Biochemist: The target is RsfS, the ribosomal silencing factor from Lachnospiraceae, and the design is a 78-residue minibinder.

Target: MANTLDIAKFIKKTLEEKKGENIDIIDISNVSIIADYFVVASASNLTQLEAMKKDLEEKLYREYQMDPKDVEGRRSSTWVLLDYGDIVIHLFTREARDFYNLERIWKDGKMIEA

Starting binder: MEELERLMNEVKELAKNFPEFNEPVKHFERDYLEIKRKYDAAKAAGDIEKMEKALKKARALMSKLVLFKLVVLEKLNQ

The two are predicted to dock like this:
């Protein structure tokens, strides 16, 4: 069984293959009991964002037999949240990424991930 | 459902003084009202599956609203 960090790295690789931008893994396990990691990525437009979401869902199911616990964000959303339990994935358009700046809120988390 | 309503109202109040949050708040409230409408209709019909589906969507929205609340609070503390 793959550990949670290995799955987070797989998610990052998947997003990179779909040309996702500024992909960060944030360890929030020491500041939150909700999840162990956030994975945050930017898309250049809504079409790319939807493609990234679809590819993630497909590959996580195929590789790890994982389905999201919850998904928030419809097709035209500039911020899509995919909740996989221990990992929560945030897909933003560039403008939304800068506006919400979730990374700043979790500054006490460990951004030391490679 | 009561927790989502409380959180939505809290976020609206906190964000009230920041015009840049007007559009995000409108979108969140629209999503909340749609979920509430579906939940209320399912409850009136006794449709347990649709009630649980609506509750699942409510939890997803709450997760996002909690994070948005933190974004608003960060602006308040600047």

What is the site like?

Structural biologist: Target strands present hydrophobic Phe38, Trp79 and Leu81 near acidic Asp70, Glu72 and Asp83. Helical Phe99 and Tyr100 lead into a loop carrying Leu102, Ile105 and Trp106. The binder's second helix meets target Phe99, while its third crosses the strands and loop. All structures and binding outcomes here are computed, not measured, and may be mistaken.

Biochemist: Each trial builds on the reference, the best design so far. Would E20R, F21Y, S63E and L70Q likely compromise the binder's hold?

Structural biologist: Yes, the predicted hold weakens. Binder Glu63 brings negative charge near target Asp70 and Asp83, probably a repulsion. Polar Gln70 loses leucine's packing on target Trp106, and Arg20 only grazes target Phe99.

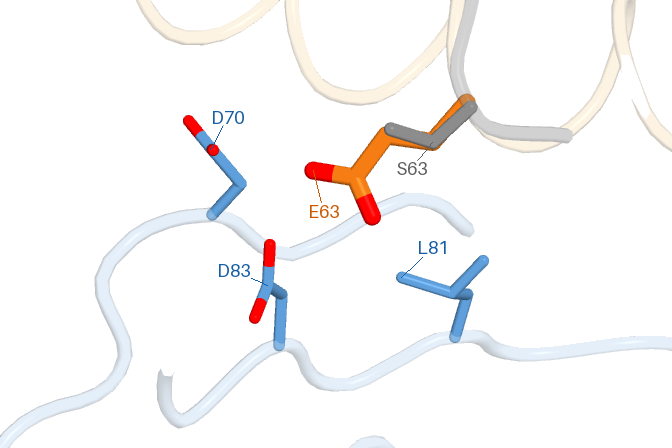
S63E near target Asp70, Leu81 and Asp83, with the old side chain gray, the new one orange and target residues blue. Each close-up shows one of several predicted models, with close polar atoms joined by dashes; only those that persist from model to model count as bonds in the text.

Biochemist: How do S63T, K64P, L70Q and V71I look for binding?

Structural biologist: Very poor: predicted binding deteriorates sharply. Binder Lys64 originally pairs with target Glu72 and hydrogen-bonds to the Trp79 backbone, which proline cannot do. But the variant has no reliable placement, so the cause is uncertain.

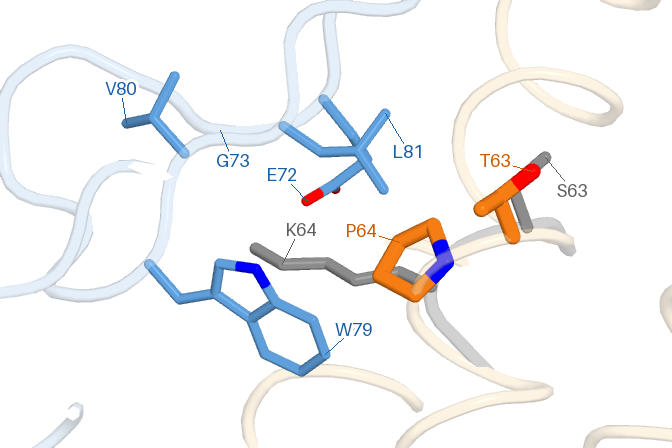
K64P and S63T overlaid on the earlier pose, near target Glu72, Trp79 and Leu81.

Biochemist: Before I order L67I and E74S, do they hurt binding?

Structural biologist: No, they're predicted to be essentially neutral, so the reference stays. Binder Ile67 loses target Phe38, and Ser74 gives up the salt bridge to target Arg104. A new bridge from binder Lys56 to target Asp70 may compensate.

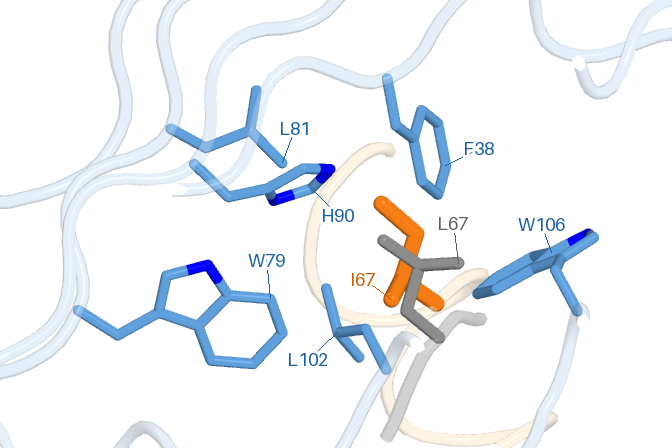
L67I among target Phe38, Trp79, Leu102 and Trp106.

Biochemist: Would H27Y and K64P likely loosen the hold?

Structural biologist: Unlikely; the modelled hold stays about the same, and neither is kept. The binder shifts, its Tyr27 reaching target Phe99. Pro64 lacks lysine's polar contacts but still rests on target Trp79 and Leu81, so proline alone needn't explain the earlier collapse.

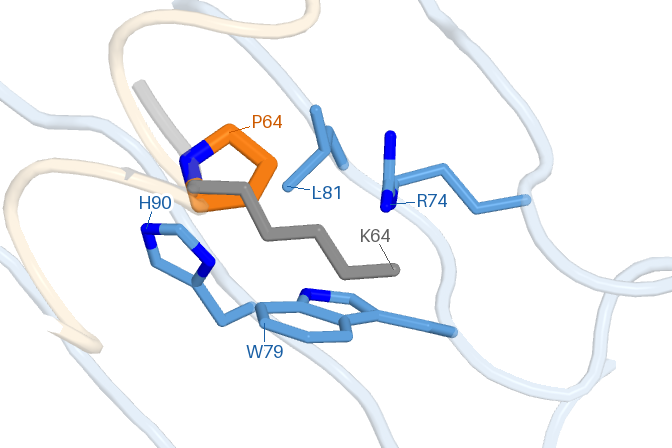
K64P near target Arg74, Trp79 and Leu81, with the old binder overlaid on the new pose.

Biochemist: How do F21Y and V71A look?

Structural biologist: Very promising: predicted binding improves greatly, making this the reference. Binder Val71 sat against target Tyr100 and Ile105, whereas alanine just brushes the loop. The binder resettles: Tyr21 moves from target Phe99 to Asn101, binder Glu23 and His27 gain Phe99, and binder Asp31 leaves like-charged target Glu72. The smaller side chain may permit this, though neither substitution is isolated.

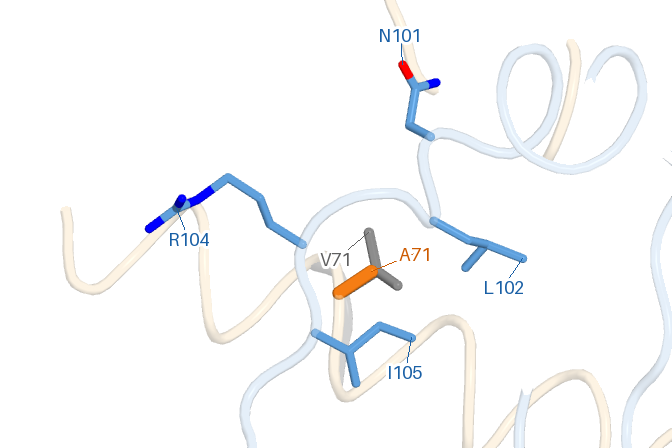
V71A beside target Asn101, Leu102 and Ile105, with the old binder overlaid on the new pose.

Biochemist: Before S63L and E74A go on the order sheet, do they hurt?

Structural biologist: No, they're predicted to help, and both join the reference. Binder Ser63 only skims target Ile34, Phe38, Leu81 and Val88; leucine packs against all four, plausibly filling a hydrophobic hollow. Binder Ala74 keeps the glutamate's contact with target Ile105.

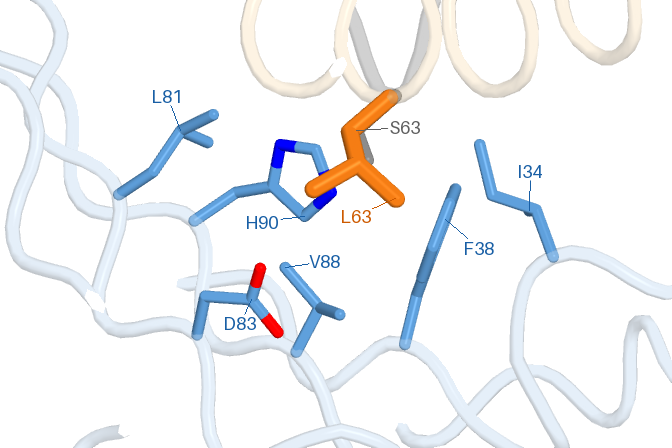
S63L among target Ile34, Phe38, Leu81 and Val88.

Biochemist: Would H27V, A60V, F68V and A71L likely compromise the hold?

Structural biologist: Yes, severely, in the prediction. Binder Val27 loses target Phe99, and binder Lys57 loses its salt bridge to target Glu72. Val60, Val68 and Leu71 all gain contacts, Leu71 with target Tyr100, but extra bulk at 60 and 71 may hinder seating.

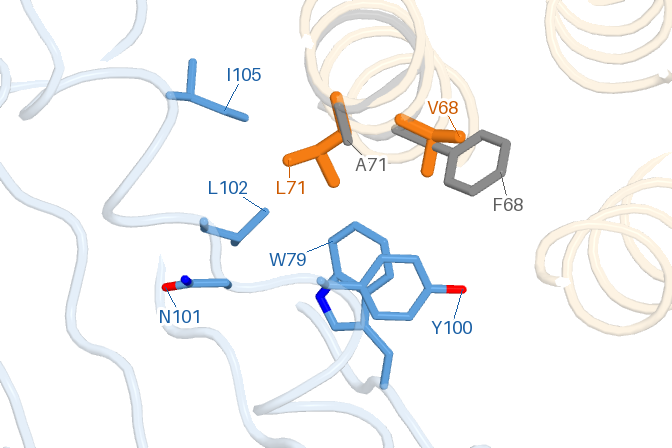
A71L and F68V near target Trp79, Tyr100 and Ile105, with the old binder overlaid on the new pose.

Biochemist: How do E23K and K64L look for binding?

Structural biologist: Very poor, with a steep predicted decline. Binder Lys23 still meets target Phe99, while Leu64 keeps target Trp79 but loses Leu81. Binder Leu67 also leaves target Trp106. These modest changes don't fully explain the drop.

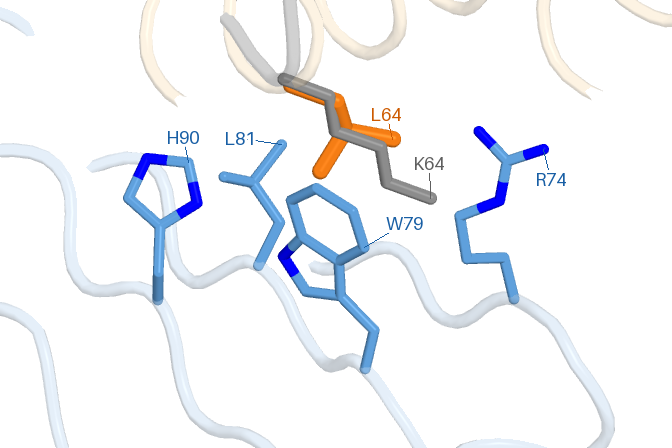
K64L beside target Trp79 and Leu81.

Biochemist: Before I order M62L, K64S, V66M and A71V, do they hurt?

Structural biologist: Yes, predicted binding suffers badly. Short binder Ser64 no longer reaches target Leu81, and Val71 trades target Ile105 for Leu102, perhaps crowding the loop. Leu62 keeps target Ile34 and Met66 gains it, without rescuing the design.

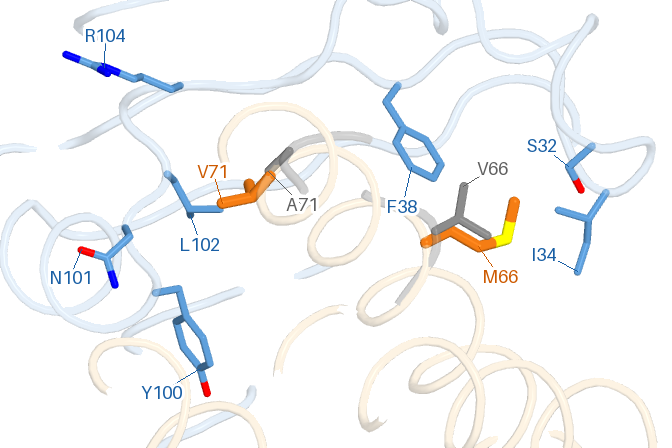
V66M and A71V near target Ser32, Ile34, Phe38 and Leu102.

Biochemist: Would F28L and L67H likely weaken the hold?

Structural biologist: Yes, the computed hold is far weaker. Binder Leu28 loses phenylalanine's contact with target Trp79. His67 hydrogen-bonds to target His90, but puts a polar ring where leucine nestled against target Phe38, Val40 and Phe92. One bond may not repay stripping away its water.

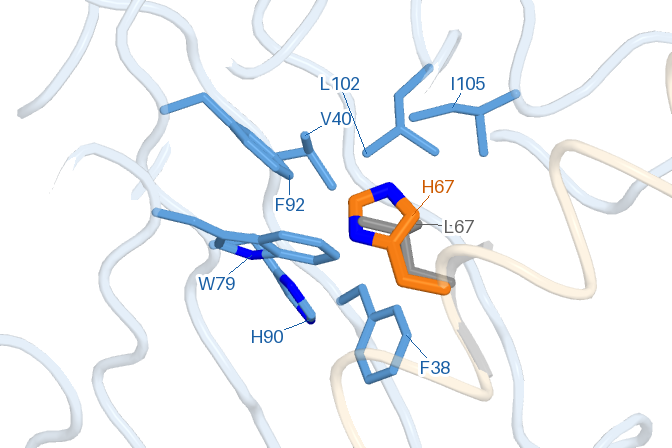
L67H among target Phe38, Val40, His90 and Phe92.

Biochemist: How do H27Y, R59F, A60E and K64M look?

Structural biologist: Very poor; predicted binding falls heavily. Binder Phe59 gains target Ile34 but forfeits arginine's salt bridge to target Asp83, and Glu60 faces like-charged target Glu72. Tyr27 and Met64 keep their predecessors' contacts. All three charge changes make the binder more negative, probably unwelcome near these acidic strands.

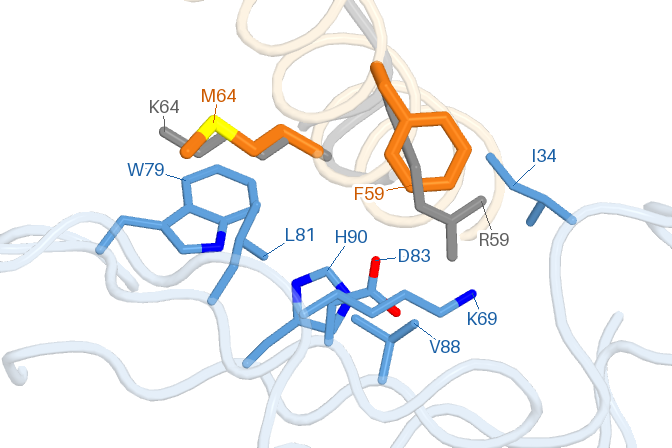
K64M and R59F near target Ile34, Trp79, Leu81 and Asp83.

Biochemist: Before I order K56R and L63M, does binding suffer?

Structural biologist: Yes, it's predicted to. Binder Arg56 gains a hydrogen bond to the target Lys69 backbone, but Met63 loses target Phe38, perhaps fitting less snugly than branched leucine. The pose shifts, breaking binder Glu20's backbone hydrogen bond to target Asn101.

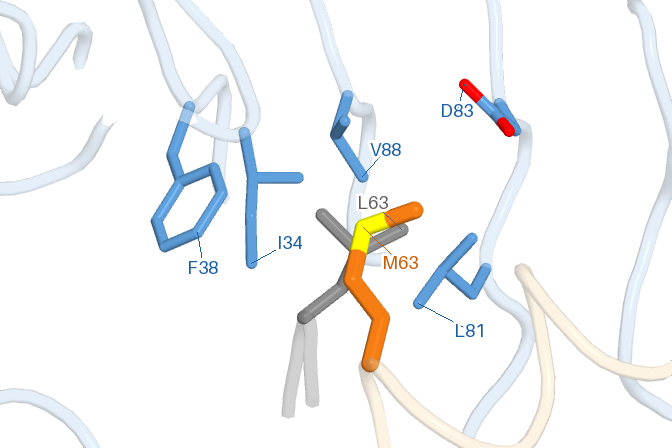
L63M among target Ile34, Phe38, Leu81 and Val88.

Biochemist: Would A71V and A74P likely compromise the hold?

Structural biologist: Yes, the expected loss is large. Both binder alanines touch target Ile105; valine moves to target Leu102 and Arg104, and proline to Arg104. Valine may crowd the loop, and proline, lacking a backbone NH, may distort the helix.

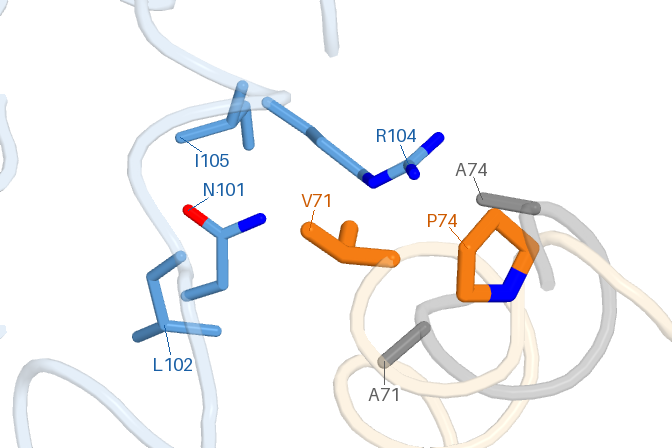
A71V and A74P near target Leu102, Arg104 and Ile105, with the old binder overlaid on the new pose.

Biochemist: How do Y21F, H27V, E49K and K53R look for binding?

Structural biologist: Promising: predicted binding improves, and all four enter the reference. Binder Phe21 keeps target Asn101, so the hydroxyl seems dispensable, and Val27 now holds target Phe99. Binder Leu67 exchanges target Trp106 for Leu102 and Ile105. Lys49 and Arg53 make no lasting contact, though Lys49's charge could help from a distance. Credit can't be assigned.

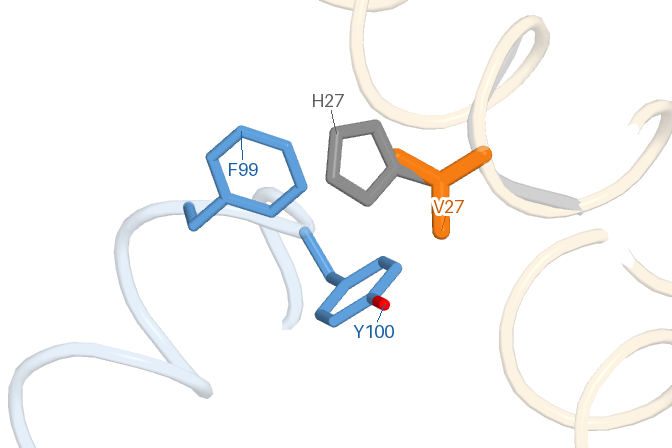
H27V beside target Phe99 and Tyr100.

Biochemist: Before I order F21E, K64R, L67I and L73T, do they hurt?

Structural biologist: Yes, predicted binding suffers. Binder Glu21 and Arg64 add hydrogen bonds to target Asn101 and the Trp79 backbone, respectively. But Ile67 loses target Leu102 and Ile105, and Thr73 loses target Trp106. Isoleucine was tolerated in an earlier combination, so it may not be the culprit.

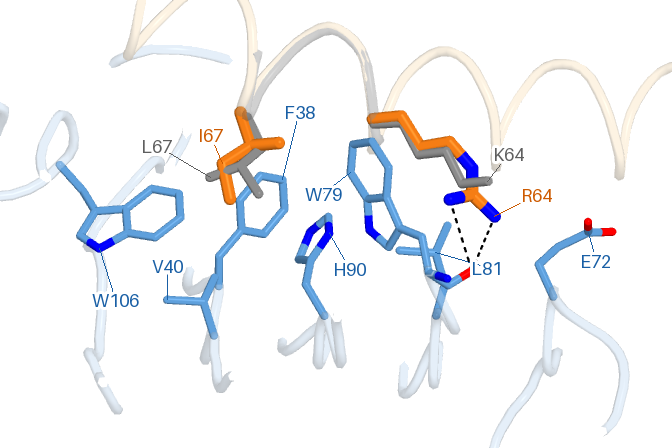
L67I and K64R near target Phe38, Val40, Trp79 and Leu81.

Biochemist: Would P24R and L63Y likely loosen the hold?

Structural biologist: Yes, greatly, as modelled. Binder Arg24 adds a hydrogen bond to the target Phe99 backbone, and Tyr63 adds one to target Asp83. Yet binder Glu20 leaves target Asn101, and Ala71 leaves target Leu102, suggesting that the larger side chains disturb the fit.

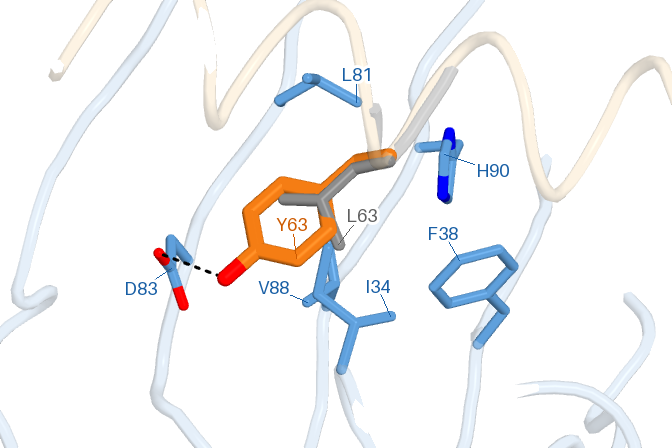
L63Y among target Ile34, Phe38, Leu81 and Asp83.

Biochemist: Which design is best overall?

Structural biologist: The one carrying H27V, E49K, K53R, S63L, V71A and E74A, with Phe21 restored. Its interface is confidently modelled, and its predicted binding is far better than the start's.

Final binder: MEELERLMNEVKELAKNFPEFNEPVKVFERDYLEIKRKYDAAKAAGDIKKMERALKKARALMLKLVLFKLAVLAKLNQ

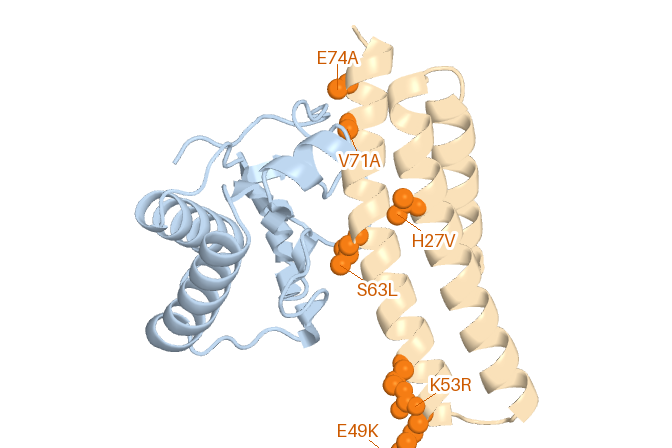
The final complex, with the target pale blue, the binder pale orange and side chains differing from the start as orange spheres.

Biochemist: What does this target want from a binder?

Structural biologist: The predictions favor a hydrophobic center: binder Leu63 against target Ile34, Phe38, Leu81 and Val88, and Leu67 against target Phe38, Val40 and Phe92. Along the target loop, they favor small alanines at 71 and 74, with Leu70 on Ile105 and Leu73 on Trp106. Binder Pro24, Val27 and Phe28 cover target Phe99 and Tyr100. Lys64 lies across target Trp79 and Leu81, while binder Lys57 and Arg59 pair with target Glu72 and Asp83.

Most substitutions come in groups, so individual roles are inferred. Still, the predictions argue against acids at binder positions 60 and 63, bulk at 71, polar groups at 67, and giving up close packing for an extra hydrogen bond.